User: The target is a bacterial toxin of the RelE/ParE family, from a type II toxin-antitoxin system, and the binder is a nanobody.

Target sequence: MSGEQARYFPAAGLELEEAFEWYLERSLKAAEEFLLEIDRALAVIAAAPRIWPQFEAGTRRFVLRQFPYSIIFREADSAIEVVAVAHHKRRPRYWYHRLKS

Starting nanobody: QVQLQESGGGLVQAGGSLRLSCAASGFISSLAFIGWYRQAPGKEREFVAAIIQDWMKVYADSVKGRFTISRDNAKNTVYLQMNSLKPEDTAVYYCAADSSGRLLNPDYWGQGTQVTVSS

Structure prediction before any mutation:
């Protein structure tokens, strides 16, 4: 699976977990579809990370087709870093502080 | 081929605890998840808990805070620690796993272990 090609910021991992559990509480089928779409999106990103539009603060955005989420990511040396798994109703740039070293 | 064998079921009073084990053998390094389902008589099988992609632990709402899933990689064994058990937890518990992440119909199933919670 695609976990080896992507690393999650801690807060992004929590966002994925929370989103998955939200769908799980409503429909096992929806939770399955969400996880599979995330996994496929990460594989597509890893195959050609620079074709995705530059977004903000050195990141790029992949918008999911079937769910109101986007993967906010950046390329790091040997891997894709997932900065956020962002619900479309969240405030713009709410994840910006994650990028401060 | 993956083979799964559950153990640890039994009879326990409400409020009690049990620990289920699922020993996995075969080509387990390619599994997208491994976890637990349960089925009570006359009801549909339902998801309980899983470890997804070796890191993400997820739980059905009905068991959150009471059940804990964990794994011992050295023994290729997944555990379900069940605390604060209720009569509605009575079911046959199945270990299940899948190589492609299909939660609704996983490819691999154990034979099941009975958990009975008396009031």

What is the site like?

Advisor: It is mostly helical, with hydrophobic target residues such as Leu16, Phe20, Leu24, Leu28, Leu35 and Leu36 lying among the acidic Glu17, Glu21, Glu25, Glu32 and Asp39. All structures here are predicted, and every outcome is computed from them rather than measured. Numbering is sequential along each chain and follows no antibody scheme.

User: What does Tyr59Ile + Gly101Tyr + Leu103Pro do to the starting nanobody?

Advisor: The modelled interface deteriorates, so the start remains the baseline. In CDR3, Leu103 lies against target Phe20, Leu28 and Glu32 and makes a backbone hydrogen bond to Glu32. Proline could disturb that arrangement, but the variant has no reliable pose and no single replacement can be blamed.

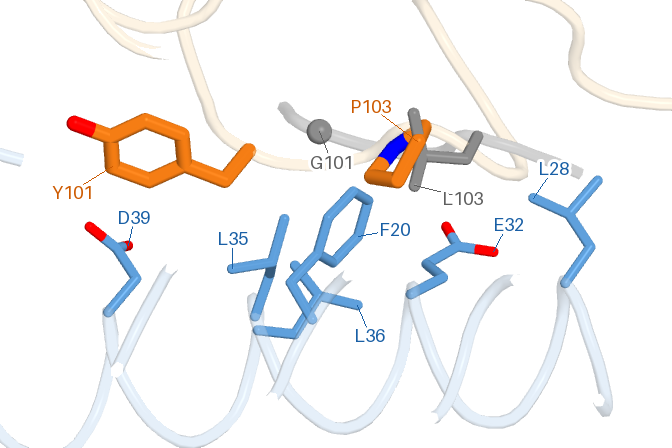
Leu103Pro and Gly101Tyr near target Phe20, Glu32 and Leu36, with old side chains gray, new ones orange and target residues blue. Only one of the repeated predictions is pictured each time, with dashes for its possible hydrogen bonds; the description keeps to bonds found in a majority of the models.

User: And Ala32Asp + Ser99Asn + Gly101Asp?

Advisor: Predicted affinity decreases. The original residues make little or no target contact, and the variant cannot be placed with confidence. Adding carboxylates near an acidic surface may cause repulsion.

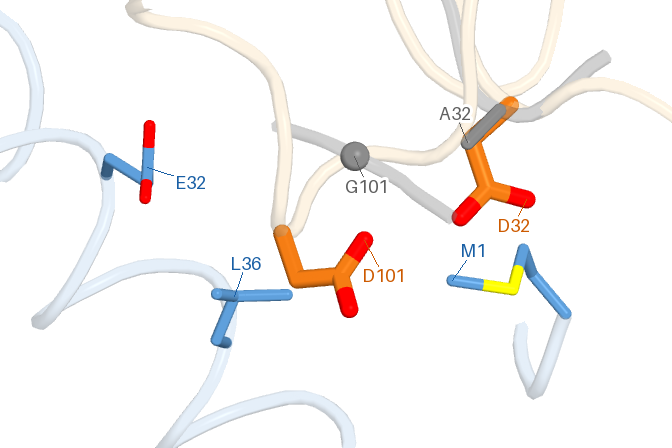
Gly101Asp and Ala32Asp, laid onto the earlier pose, with target Met1, Glu32 and Leu36.

User: What about Gly101Phe?

Advisor: The modelled interface improves greatly, and this becomes the baseline. Glycine only grazes target Glu32 and Leu36, whereas phenylalanine rests on Leu35, Leu36 and Asp39. Binder Leu104 also gains packing against target Glu32. The ring probably covers a hydrophobic patch that glycine leaves exposed.

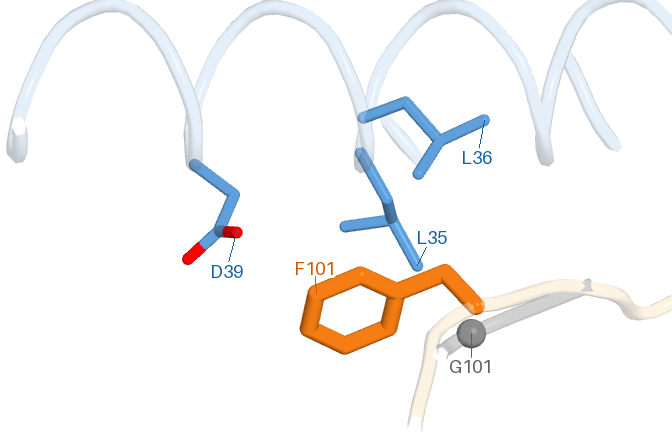
Gly101Phe beside target Leu35, Leu36 and Asp39.

User: How does Phe101Trp + Leu103Phe + Leu104Ala compare?

Advisor: It is inferior by the score. Tryptophan keeps the partners of Phe101, while Phe103 trades target Leu28 and Ala31 for Leu35. Ala104 still touches target Leu28 but stops packing against Lys29 and Glu32. The backbone bonds to Glu32 survive, so altered CDR3 packing is a plausible cause.

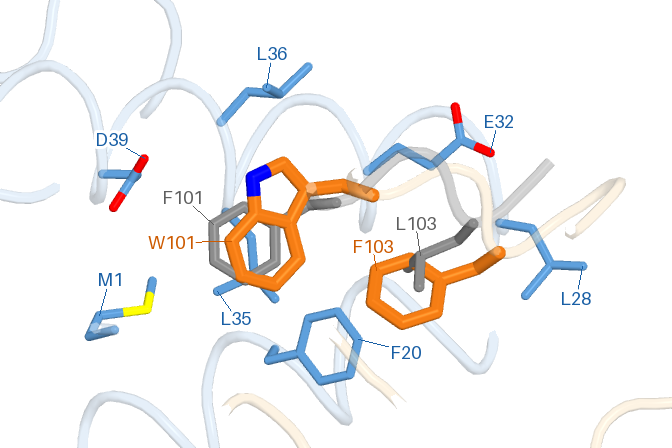
Leu103Phe and Phe101Trp with target Phe20, Leu28, Glu32 and Leu35.

User: What happens with Val58Tyr in CDR2?

Advisor: Predicted affinity decreases. Tyrosine retains valine's contacts with target Phe20 and Glu21 and adds a hydrogen bond to Glu21, but the nanobody shifts. Its CDR1 gains contacts with target Ile38 and Asp39, while its Phe47 leaves Leu24 and Leu28 and its Ile52 leaves Leu35. The ring seems too bulky for the original fit.

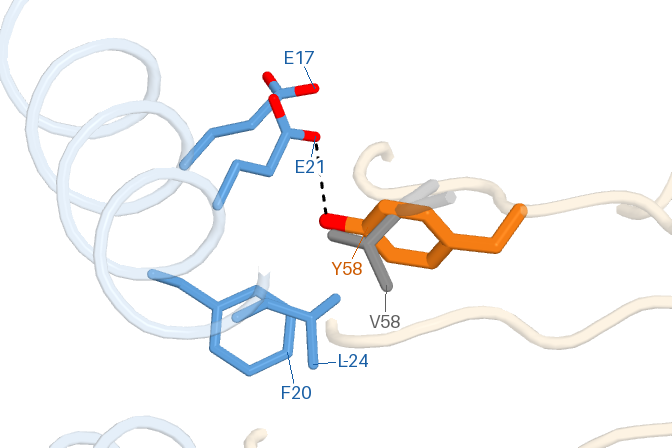
Val58Tyr among target Glu17, Phe20, Glu21 and Leu24.

User: And Lys57His + Tyr59Phe + Phe101Leu?

Advisor: This variant is superior by the score and becomes the baseline. Binder positions 57 and 59, previously in marginal contact, now form backbone hydrogen bonds to target Glu17 and Glu21, respectively. Leu101 covers the same residues as phenylalanine. Elsewhere, binder Gln53 bonds to target Asp39, Met56 reaches Leu35 and Lys64 meets Glu21, though Leu104 loses its packing against Glu32. CDR2 may sit more snugly, but the credit cannot be divided among the replacements.

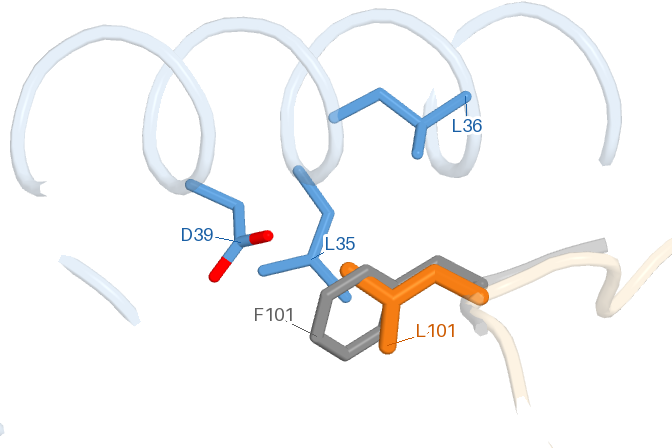
Phe101Leu beside target Leu35, Leu36 and Asp39.

User: What does Val58Thr do?

Advisor: Predicted affinity decreases sharply. Threonine still touches target Phe20, but exchanges packing against Glu21 for a hydrogen bond. Since it is about the size of valine, the likely cost is burying a hydroxyl where a methyl group fits, which the new bond may not repay.

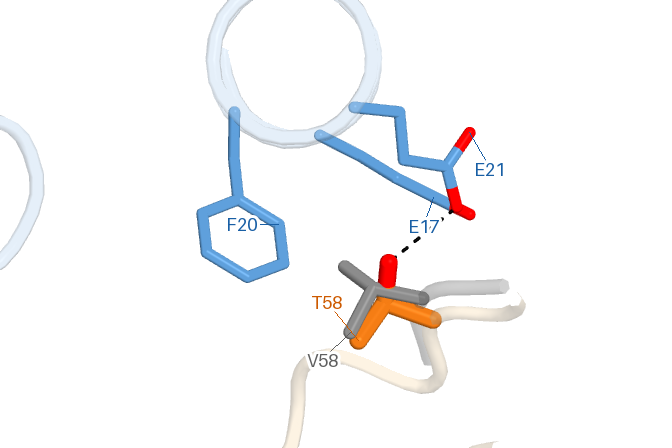
Val58Thr with target Glu17, Phe20 and Glu21.

User: And Met56Tyr?

Advisor: The modelled interface deteriorates severely. This CDR2 methionine nestles against target Leu16, Glu17 and Leu35, and with tyrosine no dependable pose emerges. A rigid ring may not fit where a flexible chain does.

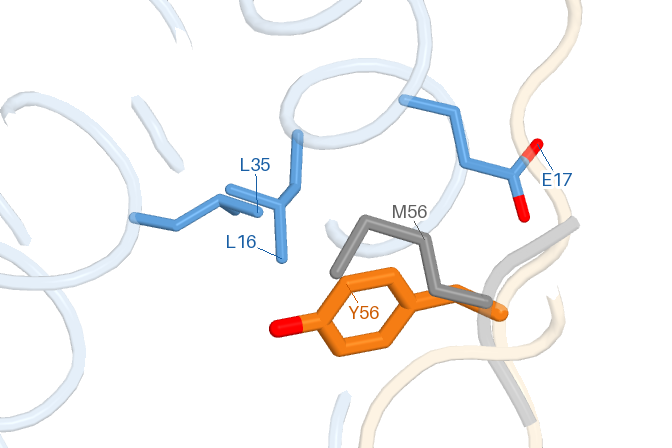
Met56Tyr with target Leu16, Glu17 and Leu35.

User: How does Ile52Leu + Leu101Met + Leu103Tyr fare?

Advisor: It is far inferior by the score. In the baseline, Ile52 touches target Phe20 and Leu35, Leu101 also meets Leu35, and Leu103 meets Phe20. Reshaping this cluster may spoil its fit, but the variant's placement is too uncertain to show how.

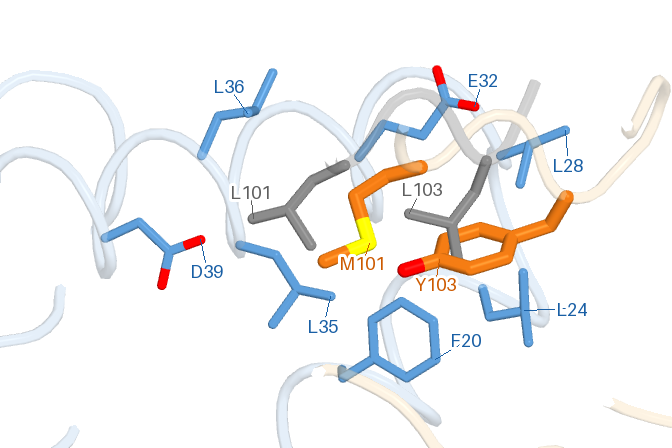
Leu103Tyr and Leu101Met near target Phe20, Glu32, Leu35 and Leu36.

User: What about Phe59Ile + Leu101Asp + Arg102Leu?

Advisor: Predicted affinity decreases steeply, and no trustworthy pose is found. Aspartate would put a negative charge where Leu101 meets target Leu35, Leu36 and Asp39, while replacing Arg102 removes a positive charge near target Glu32. Both could hurt, as could replacing Phe59, whose backbone bonds to target Glu21.

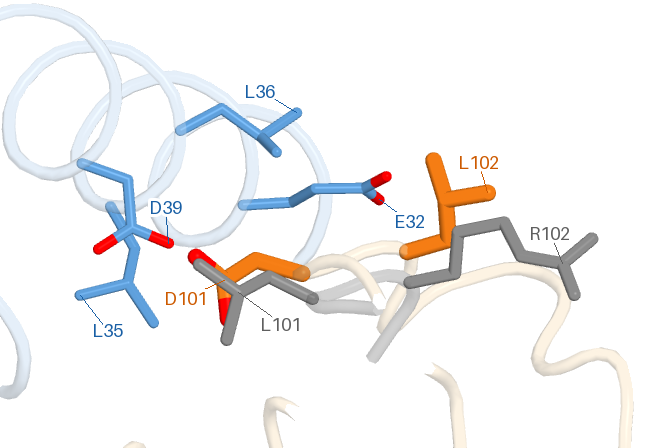
Leu101Asp and Arg102Leu with target Glu32, Leu35, Leu36 and Asp39.

User: And Phe59Tyr + Leu101Phe + Arg102Ser?

Advisor: The modelled interface deteriorates. The replaced positions keep their contacts, so these explain little. Elsewhere, binder Met56 loses target Leu35 and binder Lys64 stops packing against Glu21, which suggests an indirect effect.

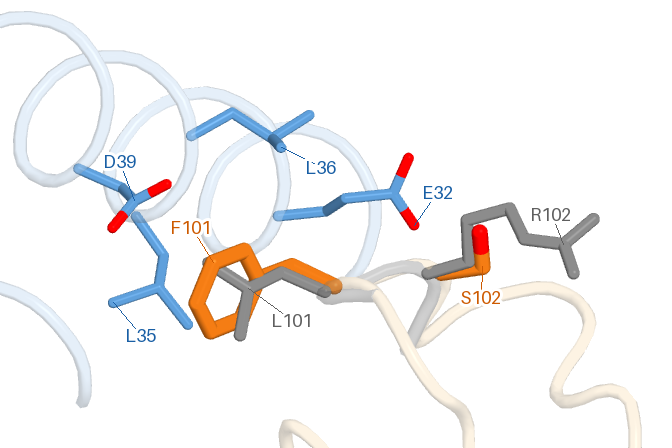
Leu101Phe and Arg102Ser with target Glu32, Leu35, Leu36 and Asp39.

User: What does Leu103Val do?

Advisor: Predicted affinity is essentially unchanged, and the baseline keeps leucine. Valine preserves the contact with target Phe20 and the backbone bond to Glu32, and also touches Leu28. A smaller aliphatic residue appears sufficient.

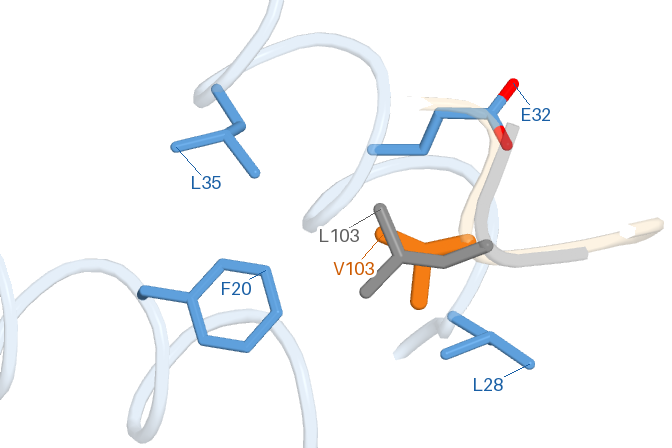
Leu103Val among target Phe20, Leu28, Glu32 and Leu35.

User: How about Ile52Phe + Phe59Asn + Leu101Met?

Advisor: By the score, it is far inferior. Met101 keeps leucine's partners, but Phe52 loses target Phe20 and Asn59 lacks the backbone bond to target Glu21. Binder Gln53 also loses its bond to Asp39, and Trp55 its contact with Gly13. The losses point toward CDR2 without singling out a replacement.

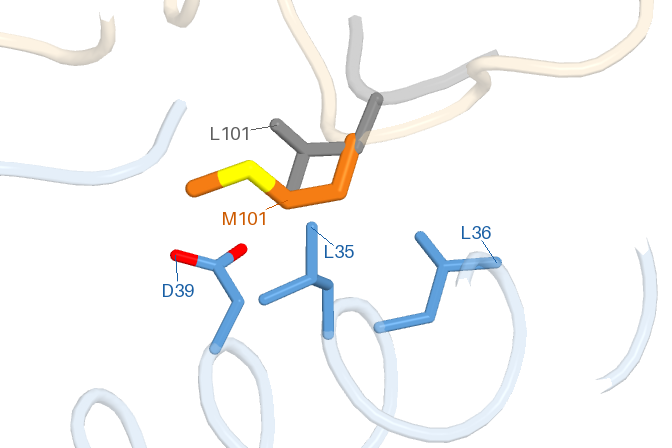
Leu101Met beside target Leu35, Leu36 and Asp39.

User: And Leu104Val?

Advisor: The modelled interface holds about level, so leucine stays. Both residues lie against target Leu28 and Lys29 and bond to Glu32 through the backbone. Valine adds packing against Glu32, with no clear benefit.

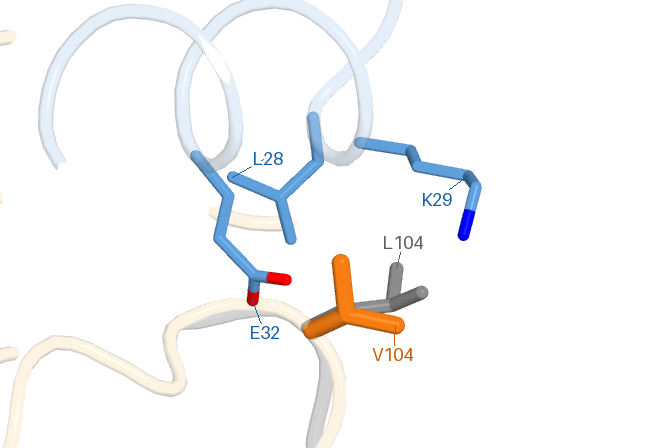
Leu104Val with target Leu28, Lys29 and Glu32.

User: What comes of Trp55Phe + Val58Leu + Phe59Leu?

Advisor: Predicted affinity decreases greatly. Trp55 spans target Tyr8, Gly13 and Leu16, whereas the smaller phenylalanine reaches only Tyr8. Leu58 adds contact with target Leu24, but Leu59 loses the backbone bond to Glu21. These losses seem to outweigh the gains, which include a salt bridge from binder Lys64 to target Glu25.

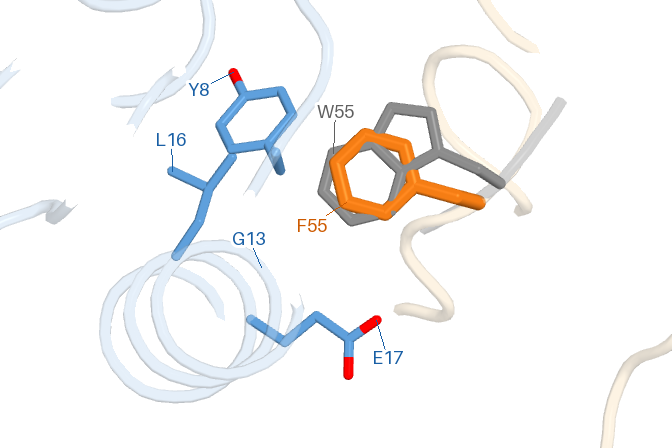
Trp55Phe with target Tyr8, Gly13, Leu16 and Glu17.

User: And His57Ile?

Advisor: The modelled interface deteriorates. The backbone bond to target Glu17 disappears, and isoleucine merely brushes Glu17 and Glu21. Branching close to the main chain may alter how this stretch of CDR2 lies.

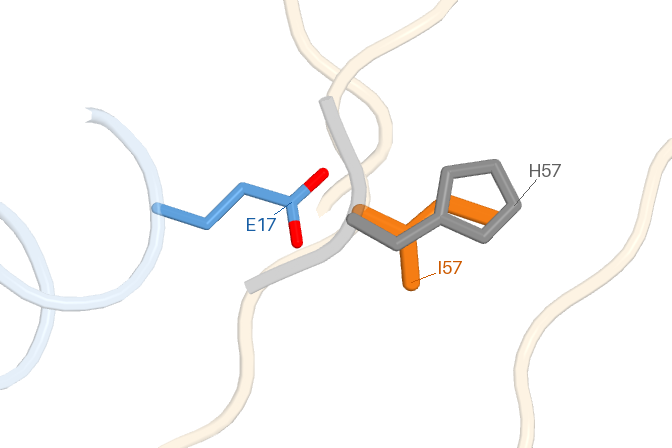
His57Ile beside target Glu17.

User: What about Phe59Arg?

Advisor: It is comparable by the score, and phenylalanine is retained. Arginine keeps the backbone bond to target Glu21 without forming a salt bridge. That such different side chains perform alike suggests that backbone placement matters most here.

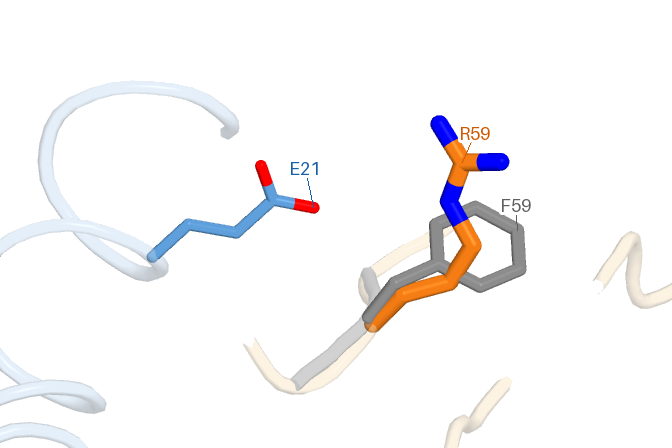
Phe59Arg beside target Glu21.

User: Which design is best overall?

Advisor: It is the baseline carrying Lys57His + Tyr59Phe + Gly101Leu relative to the start. Its predicted affinity is far higher than the starting nanobody's, and its interface is modelled with confidence.

Final sequence: QVQLQESGGGLVQAGGSLRLSCAASGFISSLAFIGWYRQAPGKEREFVAAIIQDWMHVFADSVKGRFTISRDNAKNTVYLQMNSLKPEDTAVYYCAADSSLRLLNPDYWGQGTQVTVSS

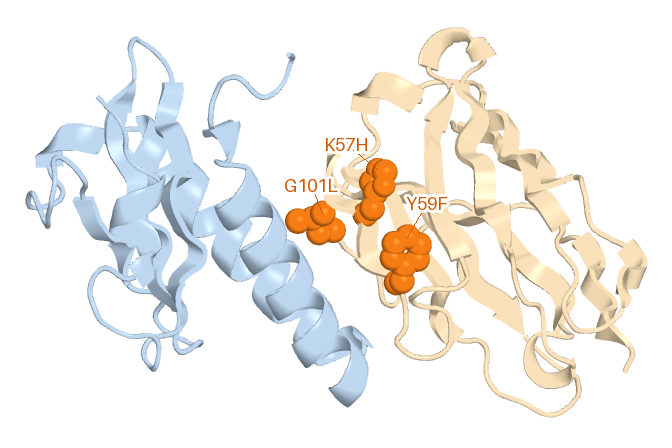
The whole final complex, with the target pale blue, the binder pale orange and side chains that differ from the start as orange spheres.

User: What does this target want from a binder?

Advisor: The predictions favor hydrophobic cover of its helices, with backbone hydrogen bonds to its glutamates. The clearest lesson is to give binder position 101 a side chain such as leucine or phenylalanine against target Leu35 and Leu36. Binder positions 103 and 104 each accept leucine or valine while bonding to target Glu32.

In CDR2, they favor flexible Met56 and small, nonpolar Val58, with His57 and either phenylalanine or arginine at 59 maintaining backbone bonds to target Glu17 and Glu21. Binder Ile52 and Trp55 also look worth keeping, though their replacements come only in combinations. Framework Phe47 covers target Leu24 and Leu28, while binder Gln53 and Lys64 supply polar partners for Asp39 and Glu21.

The predictions disfavor tyrosine at binder position 56 or 58, threonine at 58 and isoleucine at 57, and less certainly aspartate at 101. An extra side-chain hydrogen bond appears to be a poor trade when it costs well-fitted packing.